The target was the cell shape determination protein CcmA from the Bacteroidota/Chlorobiota group, or possibly one domain of it.

Target sequence: MSIITAGTICEGKLRSPGSIRIEGRIVGEIVAAQTVSIGSSGEVEGNVSAKTVTVGGKVSGGVLAQEKLVFESKAVVRGDVRAAKLVIDEGALFDGKCIMSDSKGMPSQIGSEVKPDLRRPDQK

Starting binder: SPSRAEEYFKLFERLLARAAAAAGGKTPSERRRFIFEPDDPPEFIQMVIKVMREFRREGLRSFEDFRRLFRRFLFN

Folding the sequences together gives this model.
Amino acid sequence: MSIITAGTICEGKLRSPGSIRIEGRIVGEIVAAQTVSIGSSGEVEGNVSAKTVTVGGKVSGGVLAQEKLVFESKAVVRGDVRAAKLVIDEGALFDGKCIMSDSKGMPSQIGSEVKPDLRRPDQK
Amino acid sequence: SPSRAEEYFKLFERLLARAAAAAGGKTPSERRRFIFEPDDPPEFIQMVIKVMREFRREGLRSFEDFRRLFRRFLFN
């Protein structure tokens, strides 16, 4: 478990073979093999990738949650997201597009580049 | 199309029922969680997200108000 405490400002790439808890501000990319948890004080500008992503704070950018994406009541998310399961608590603000993926058989990858695929799913 | 709108409204009713069950069935304003499954159509998910934004903007709190707003977006 890696923890970025409140008041910390990080610019760059964070990569963990486990989980990351963010209560500070990150500008860049975040990749965890298991879970990224953005607390109510946490702010992220850039891309986030993990099996499970839980947003309790602010995210501006793309989010890839291979298994589950949760927006908690105070979450503010601006950007496009991709998840196999999306859970939105009442009160959350989401401004962007969501692409649902089949979680069955989805590989668990460490170090994958976070790129929400925003191709139009169909023309109609 | 009216039939697609009816299908989305049925999906919405199931979504609300699931949200109410997750909250313990009796306390509807607490722990409201909307769970979207992979089989849910993308247009339905985007519509629900749009309605949630307007629901918050208006300061509404009941599922009846949310249902009414969703129906308005879907059929207008």

Every structure and every effect on binding described here was predicted by computation, and none was measured.

## Variant 1: F34D

The mutation F34D, in the binder's strand, ranked lower than the starting design. F34 had formed a backbone-to-backbone hydrogen bond with target I88, and with aspartate there the model could not place the binder reliably. Aspartate has the same backbone groups but is charged and poorly suited to strands, so it may have unsettled the pairing. The starting design remained the reference.

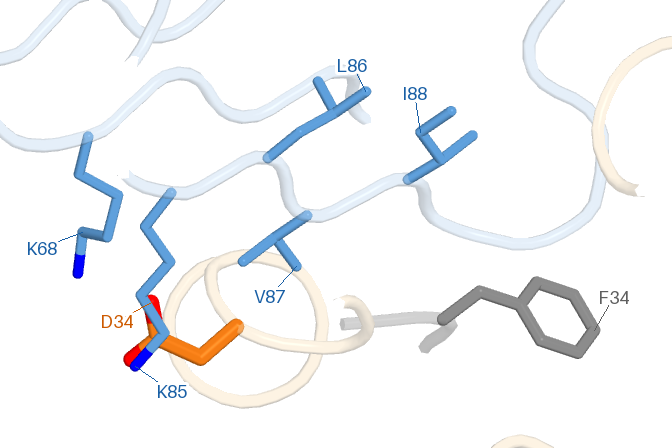
F34D overlaid on the earlier design's pose near target K85, L86, V87 and I88, with the old side chain in gray, the new one in orange and target residues in blue. The close-ups each come from a single predicted structure, whose polar contacts are dashed; a bond that most other predictions lack is treated as absent in the text.

## Variant 2: F55R

F55R, in the binder's second helix, came out ahead in the prediction. The phenylalanine had only grazed target E90, whereas the arginine formed a salt bridge with it. A positive side chain is a natural partner for this acidic loop residue, which probably explains the gain.

Elsewhere, binder F34 came to rest against E90, and binder Q46 touched target K97 and hydrogen-bonded to the backbone of G96. Binder I35 lost contact with target K85. This variant became the reference.

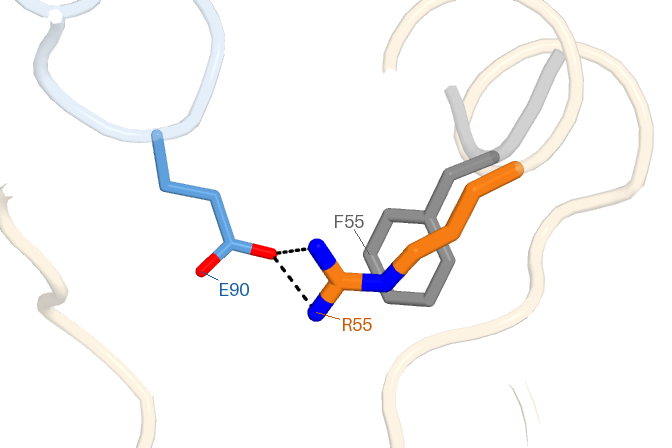
F55R beside target E90.

## Variant 3: R32Y and F36I

With R32Y in a binder loop and F36I in the strand, the design was far less likely to bind, by the model. R32 had engaged target E90 through a backbone hydrogen bond, side-chain packing and a salt bridge. F36 had paired with the backbone of target L86 and lain against L86 and I88.

The variant had no dependable pose. Losing the charge near E90 or shrinking the hydrophobic side chain at 36 could each have hurt, and their effects could not be separated. Neither mutation was kept.

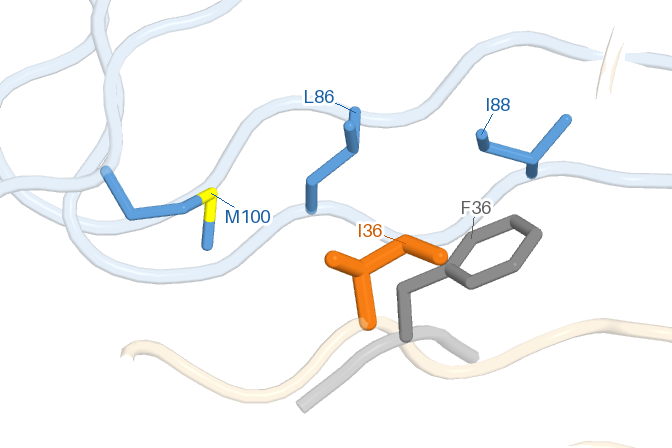
F36I with target L86, I88 and M100.

## Variant 4: I49S

I49S, in the second helix, left the ranking about level with the reference. Isoleucine had nestled against target I88 and F94, while serine made a hydrogen bond to the F94 backbone instead. Binder I45 gained contact with target C98, and binder R53 touched D95 and bonded to the F94 backbone, but binder R56 lost its packing against G91. The new interactions may have roughly repaid the lost hydrophobic contact. The reference kept I49.

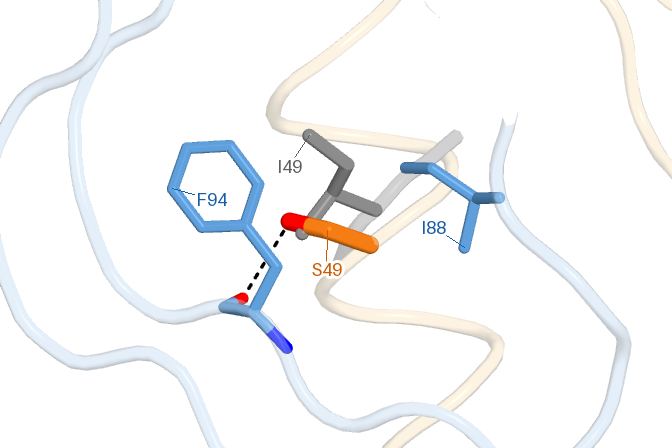
I49S with target I88 and F94.

## Variant 5: R33N and R53W

The pair R33N, in the strand, and R53W, in the second helix, fell far behind in the prediction. Both arginines had formed salt bridges, R33 with target D89 and R53 with target D95. N33 still touched V87 and lay against D89, and W53 leaned on target L93, but neither could supply a charge.

Smaller shifts brought binder I35 to target K85 and I45 to C98, and took Q46 away from K97. The lost charge pairing was the likeliest cause of the drop, although the share of each mutation was unknown. Both were discarded.

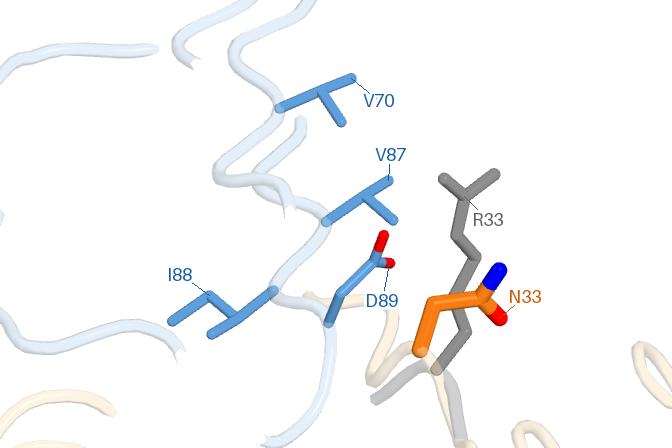
R33N with target V70, V87, I88 and D89.

## Variant 6: P38L and R56Q

Combining P38L, in the loop after the strand, with R56Q, in the second helix, gave a design that ranked higher. Proline had scarcely reached target A84 and M100. Leucine settled against both and extended to S101 and D102. At 56, glutamine preserved the arginine's contact with target G91 and added a hydrogen bond to its backbone.

Binder I35 and E37 also gained contact with target K85, while Q46 lost its bond to G96. Fuller packing at 38 and the new polar contact at 56 were both plausible contributors. The two mutations were carried forward in the new reference.

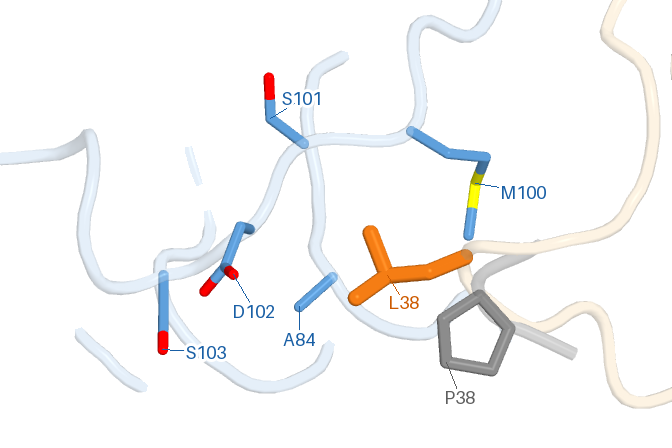
P38L with target A84, M100, S101, D102 and S103.

## Variant 7: R31K and M52R

R31K, in the loop before the strand, and M52R, in the second helix, together made the design more likely to bind, by the model. Neither arginine nor lysine at 31 had a lasting contact with the target. M52 had rested on target I88, whereas R52 hydrogen-bonded to the backbones of D89 and A92. Arginine's long side chain can donate hydrogen bonds to several carbonyls at once, which suits such a turn.

Binder Q56 switched its hydrogen bond from target G91 to A92. Binder F36 lost contact with target I88, as did E37 with K85. The contacts pointed toward M52R, but this comparison could not exclude a part for R31K. Both entered the reference.

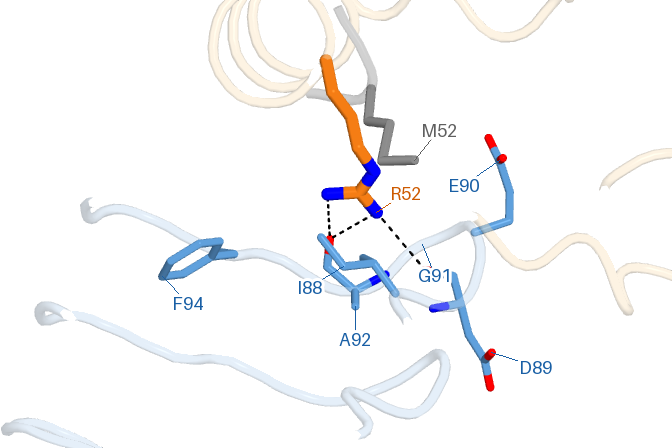
M52R with target I88, D89, E90, G91, A92 and F94.

## Variant 8: R32L and P42Y

R32L in the loop, together with P42Y in the second helix, ranked far lower. In the reference, R32 shared a backbone hydrogen bond with target E90 and lay against it, while P42 made no persistent target contact. The model found no trustworthy placement for the variant, so there were no new contacts to show which mutation was responsible. The reference stood.

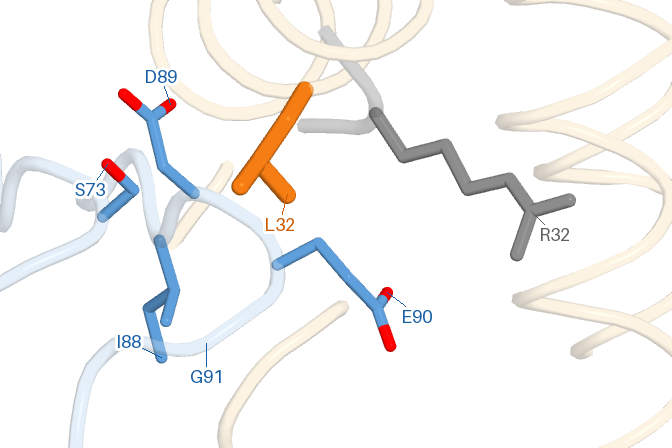
R32L overlaid on the earlier design's pose, near target I88, D89, E90 and G91.

## Variant 9: R32L

On its own, R32L came out behind in the prediction, though less severely than with P42Y. L32 kept backbone hydrogen bonding with target E90 but lacked the arginine's packing against it. Binder F34 also lost contact with E90, while F36 regained target I88. Although R32 no longer showed a steady salt bridge in the reference, its positive charge may still have suited this acidic neighborhood. R32 was retained.

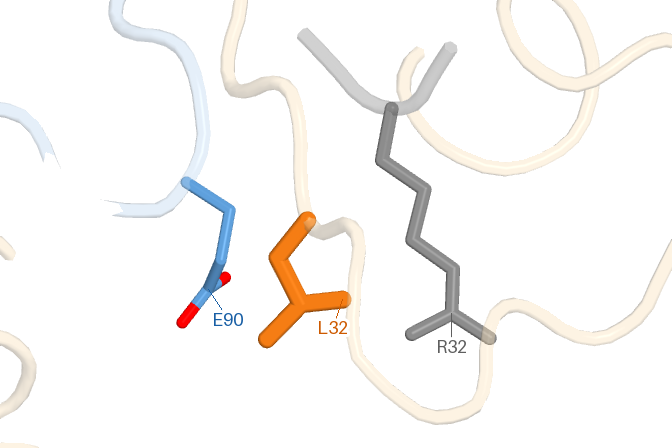
R32L near target E90, with the old binder superimposed on the new pose.

## Variant 10: R52I

By the model, R52I in the second helix was far less likely to bind. The hydrogen bonds from R52 to the backbones of target D89 and A92 disappeared, and isoleucine found no stable contact in their place. Binder F36 returned to target I88, and F34 parted from E90.

Isoleucine is short and branched, with no side-chain donor. This single change supported the inference that reach and hydrogen bonding mattered at 52, and arginine stayed.

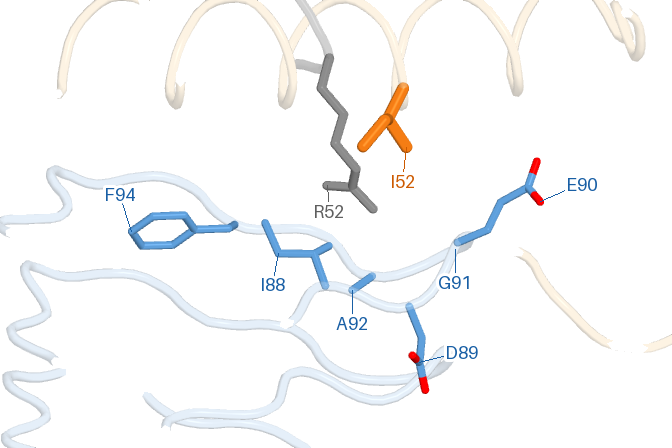
R52I with target I88, D89, E90, G91, A92 and F94.

## Variant 11: P42Y

P42Y alone ranked far lower than the reference. P42 had no steady contact with the target, yet the tyrosine variant could not be positioned with confidence, so the contacts offered no explanation. Proline may have helped shape the start of the second helix, or the bulky ring may have been hard to accommodate. The mutation was dropped, and it appeared sufficient to account for the large loss in variant 8.

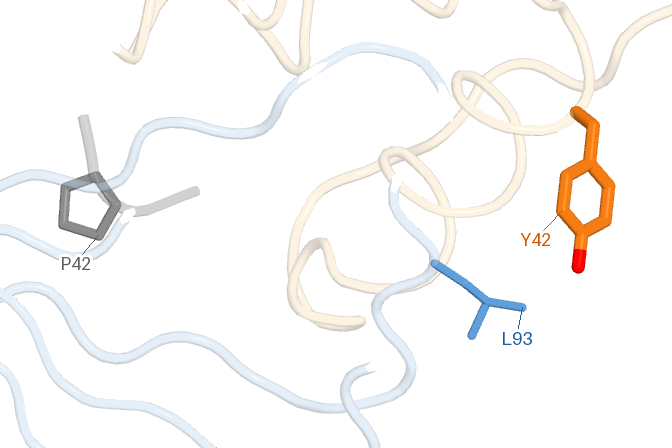
P42Y overlaid on the earlier design's pose, near target L93.

## Variant 12: A21R

A21R, in the binder's first helix, finished behind in the prediction. Neither residue made a sustained target contact. Binder F36 gained contact with target M100 and R53 lay closer against D95, while F34 lost E90. These shifts did not clearly explain the result, and an indirect effect through the binder's fold was possible. A21 stayed.

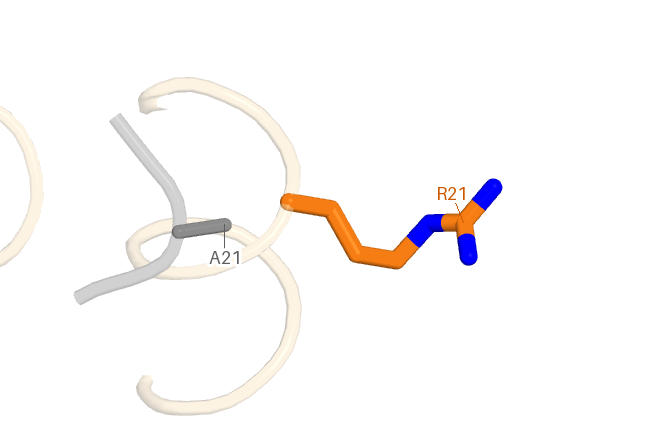
A21R with the old binder superimposed on the new pose and no target residue close enough to draw.

## Variant 13: L38A

Shortening the loop residue with L38A made the design less likely to bind, by the model. Leucine had covered target A84, M100, S101 and D102. Alanine retained only the packing against D102, and gained a backbone-to-backbone hydrogen bond with A84. That bond apparently did not make up for the lost surface. Together with the sparse contacts of the original proline, this suggested that the site favored a larger hydrophobic side chain. L38 was kept.

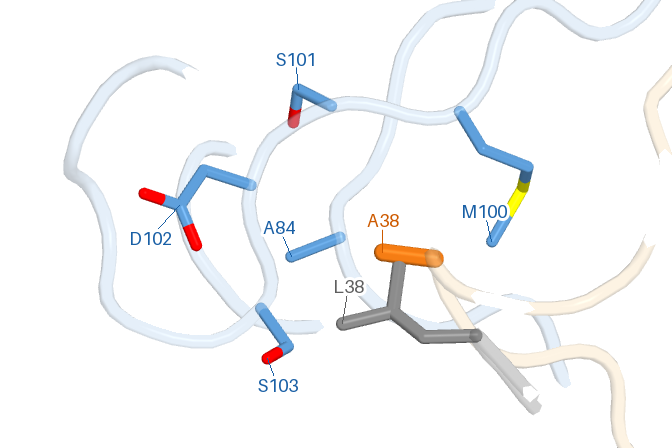
L38A with target A84, M100, S101, D102 and S103.

## Variant 14: R32L and R53K

Pairing R32L in the loop with R53K in the second helix lowered the ranking. K53 preserved the salt bridge to target D95. L32 again held target E90 through the backbone only, and binder F34 again lost E90, while Q46 regained its bond to the target G96 backbone. The outcome resembled that of R32L alone, suggesting that lysine at 53 neither rescued the design nor added much harm. Neither mutation was adopted.

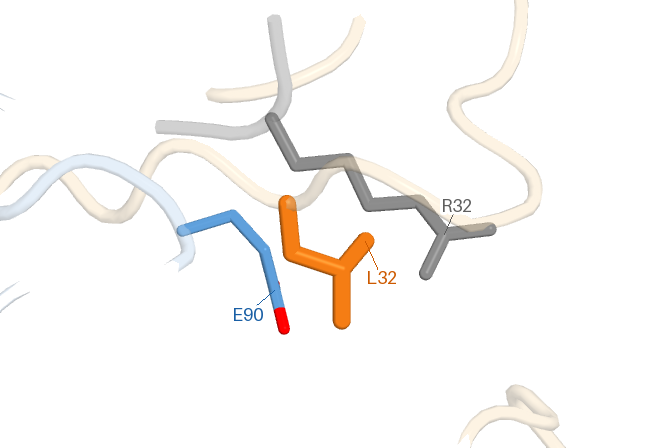
R32L beside target E90.

## Variant 15: R32M and R53K

R32M with R53K also came out behind in the prediction. Methionine retained both the backbone hydrogen bond and the packing with target E90, and K53 again paired with target D95. Binder F36 gained target M100, and F34 lost E90.

Packing at 32 therefore did not seem to be enough. Tyrosine, leucine and methionine all lack arginine's charge, which offered a common explanation, although only leucine had been tried alone. The reference was unchanged.

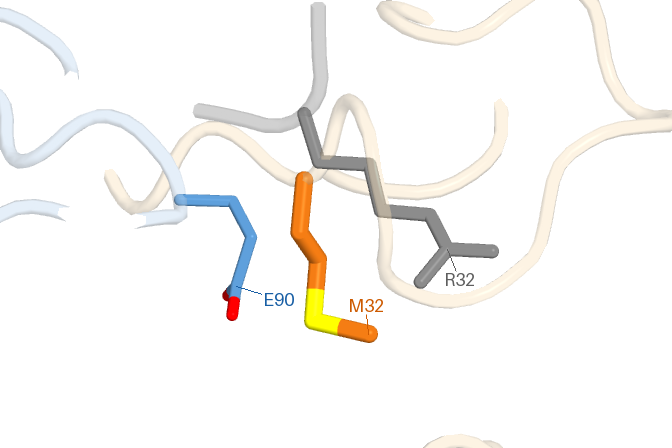
R32M beside target E90.

## Variant 16: A21R and Q46M

With A21R in the first helix and Q46M in the second, the design ranked far lower. R21 again stayed clear of the target. In the reference, Q46 hydrogen-bonded to the backbone of target C98, while methionine merely rested against K97. Binder R32 and F34 both lost their packing against target E90, though F36 regained I88 and Q56 bonded to the G91 backbone.

The drop exceeded that of A21R alone, so Q46M seemed to add harm in this setting, plausibly by leaving the target's strand backbone without its polar partner. Both mutations were set aside.

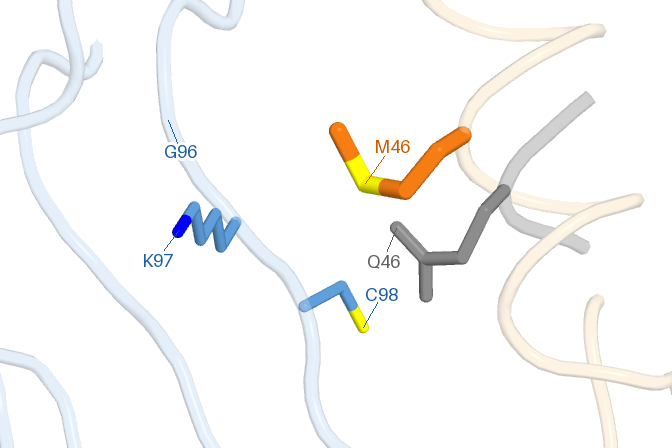
Q46M with target G96, K97 and C98.

## The final design and what the target favored

The best design was variant 7, carrying R31K, P38L, M52R, F55R and R56Q. It ranked far higher than the start, and its interface was predicted with confidence.

Final binder: SPSRAEEYFKLFERLLARAAAAAGGKTPSEKRRFIFELDDPPEFIQMVIKVRRERQREGLRSFEDFRRLFRRFLFN

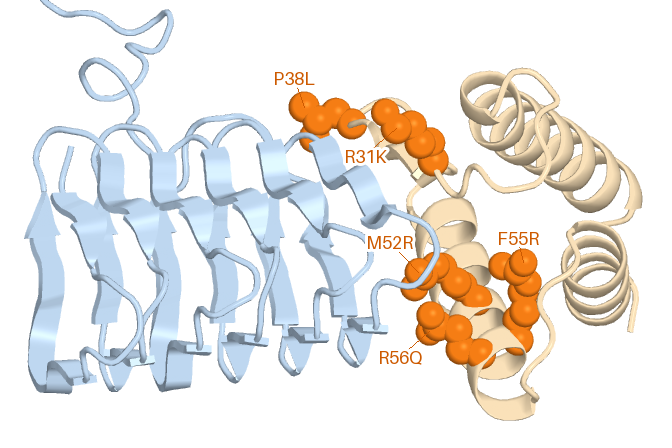
The whole final complex, with the target in pale blue, the binder in pale orange and side chains that differ from the start as orange spheres.

The predictions favored a binder strand paired with the target's strand, with backbone hydrogen bonds from binder R32, F34 and F36 to target E90, I88 and L86. Hydrophobic side chains accompanied this pairing: binder I35 against target K85 and V87, F36 against L86, and a leucine-sized residue at 38 across A84 and M100 to D102. From the second helix, I45 met target M100 and I49 met F94, although serine at 49 ranked about the same.

The target's acidic residues favored positive partners: arginine at binder 33 for D89, at 55 and probably 32 for E90, and arginine or perhaps lysine at 53 for D95. Its exposed backbone favored long polar side chains, above all binder R52 for D89 and A92, along with Q46 for C98 and Q56 for A92.

The predictions disfavored aspartate at 34, alanine at 38, isoleucine at 52 and neutral replacements at 32. In combined changes, they also disfavored removing the charges at 33 and 53 or the polar group at 46. P42Y and A21R both lowered the ranking at positions with no steady target contact, so lying outside the interface did not make a position safe to change.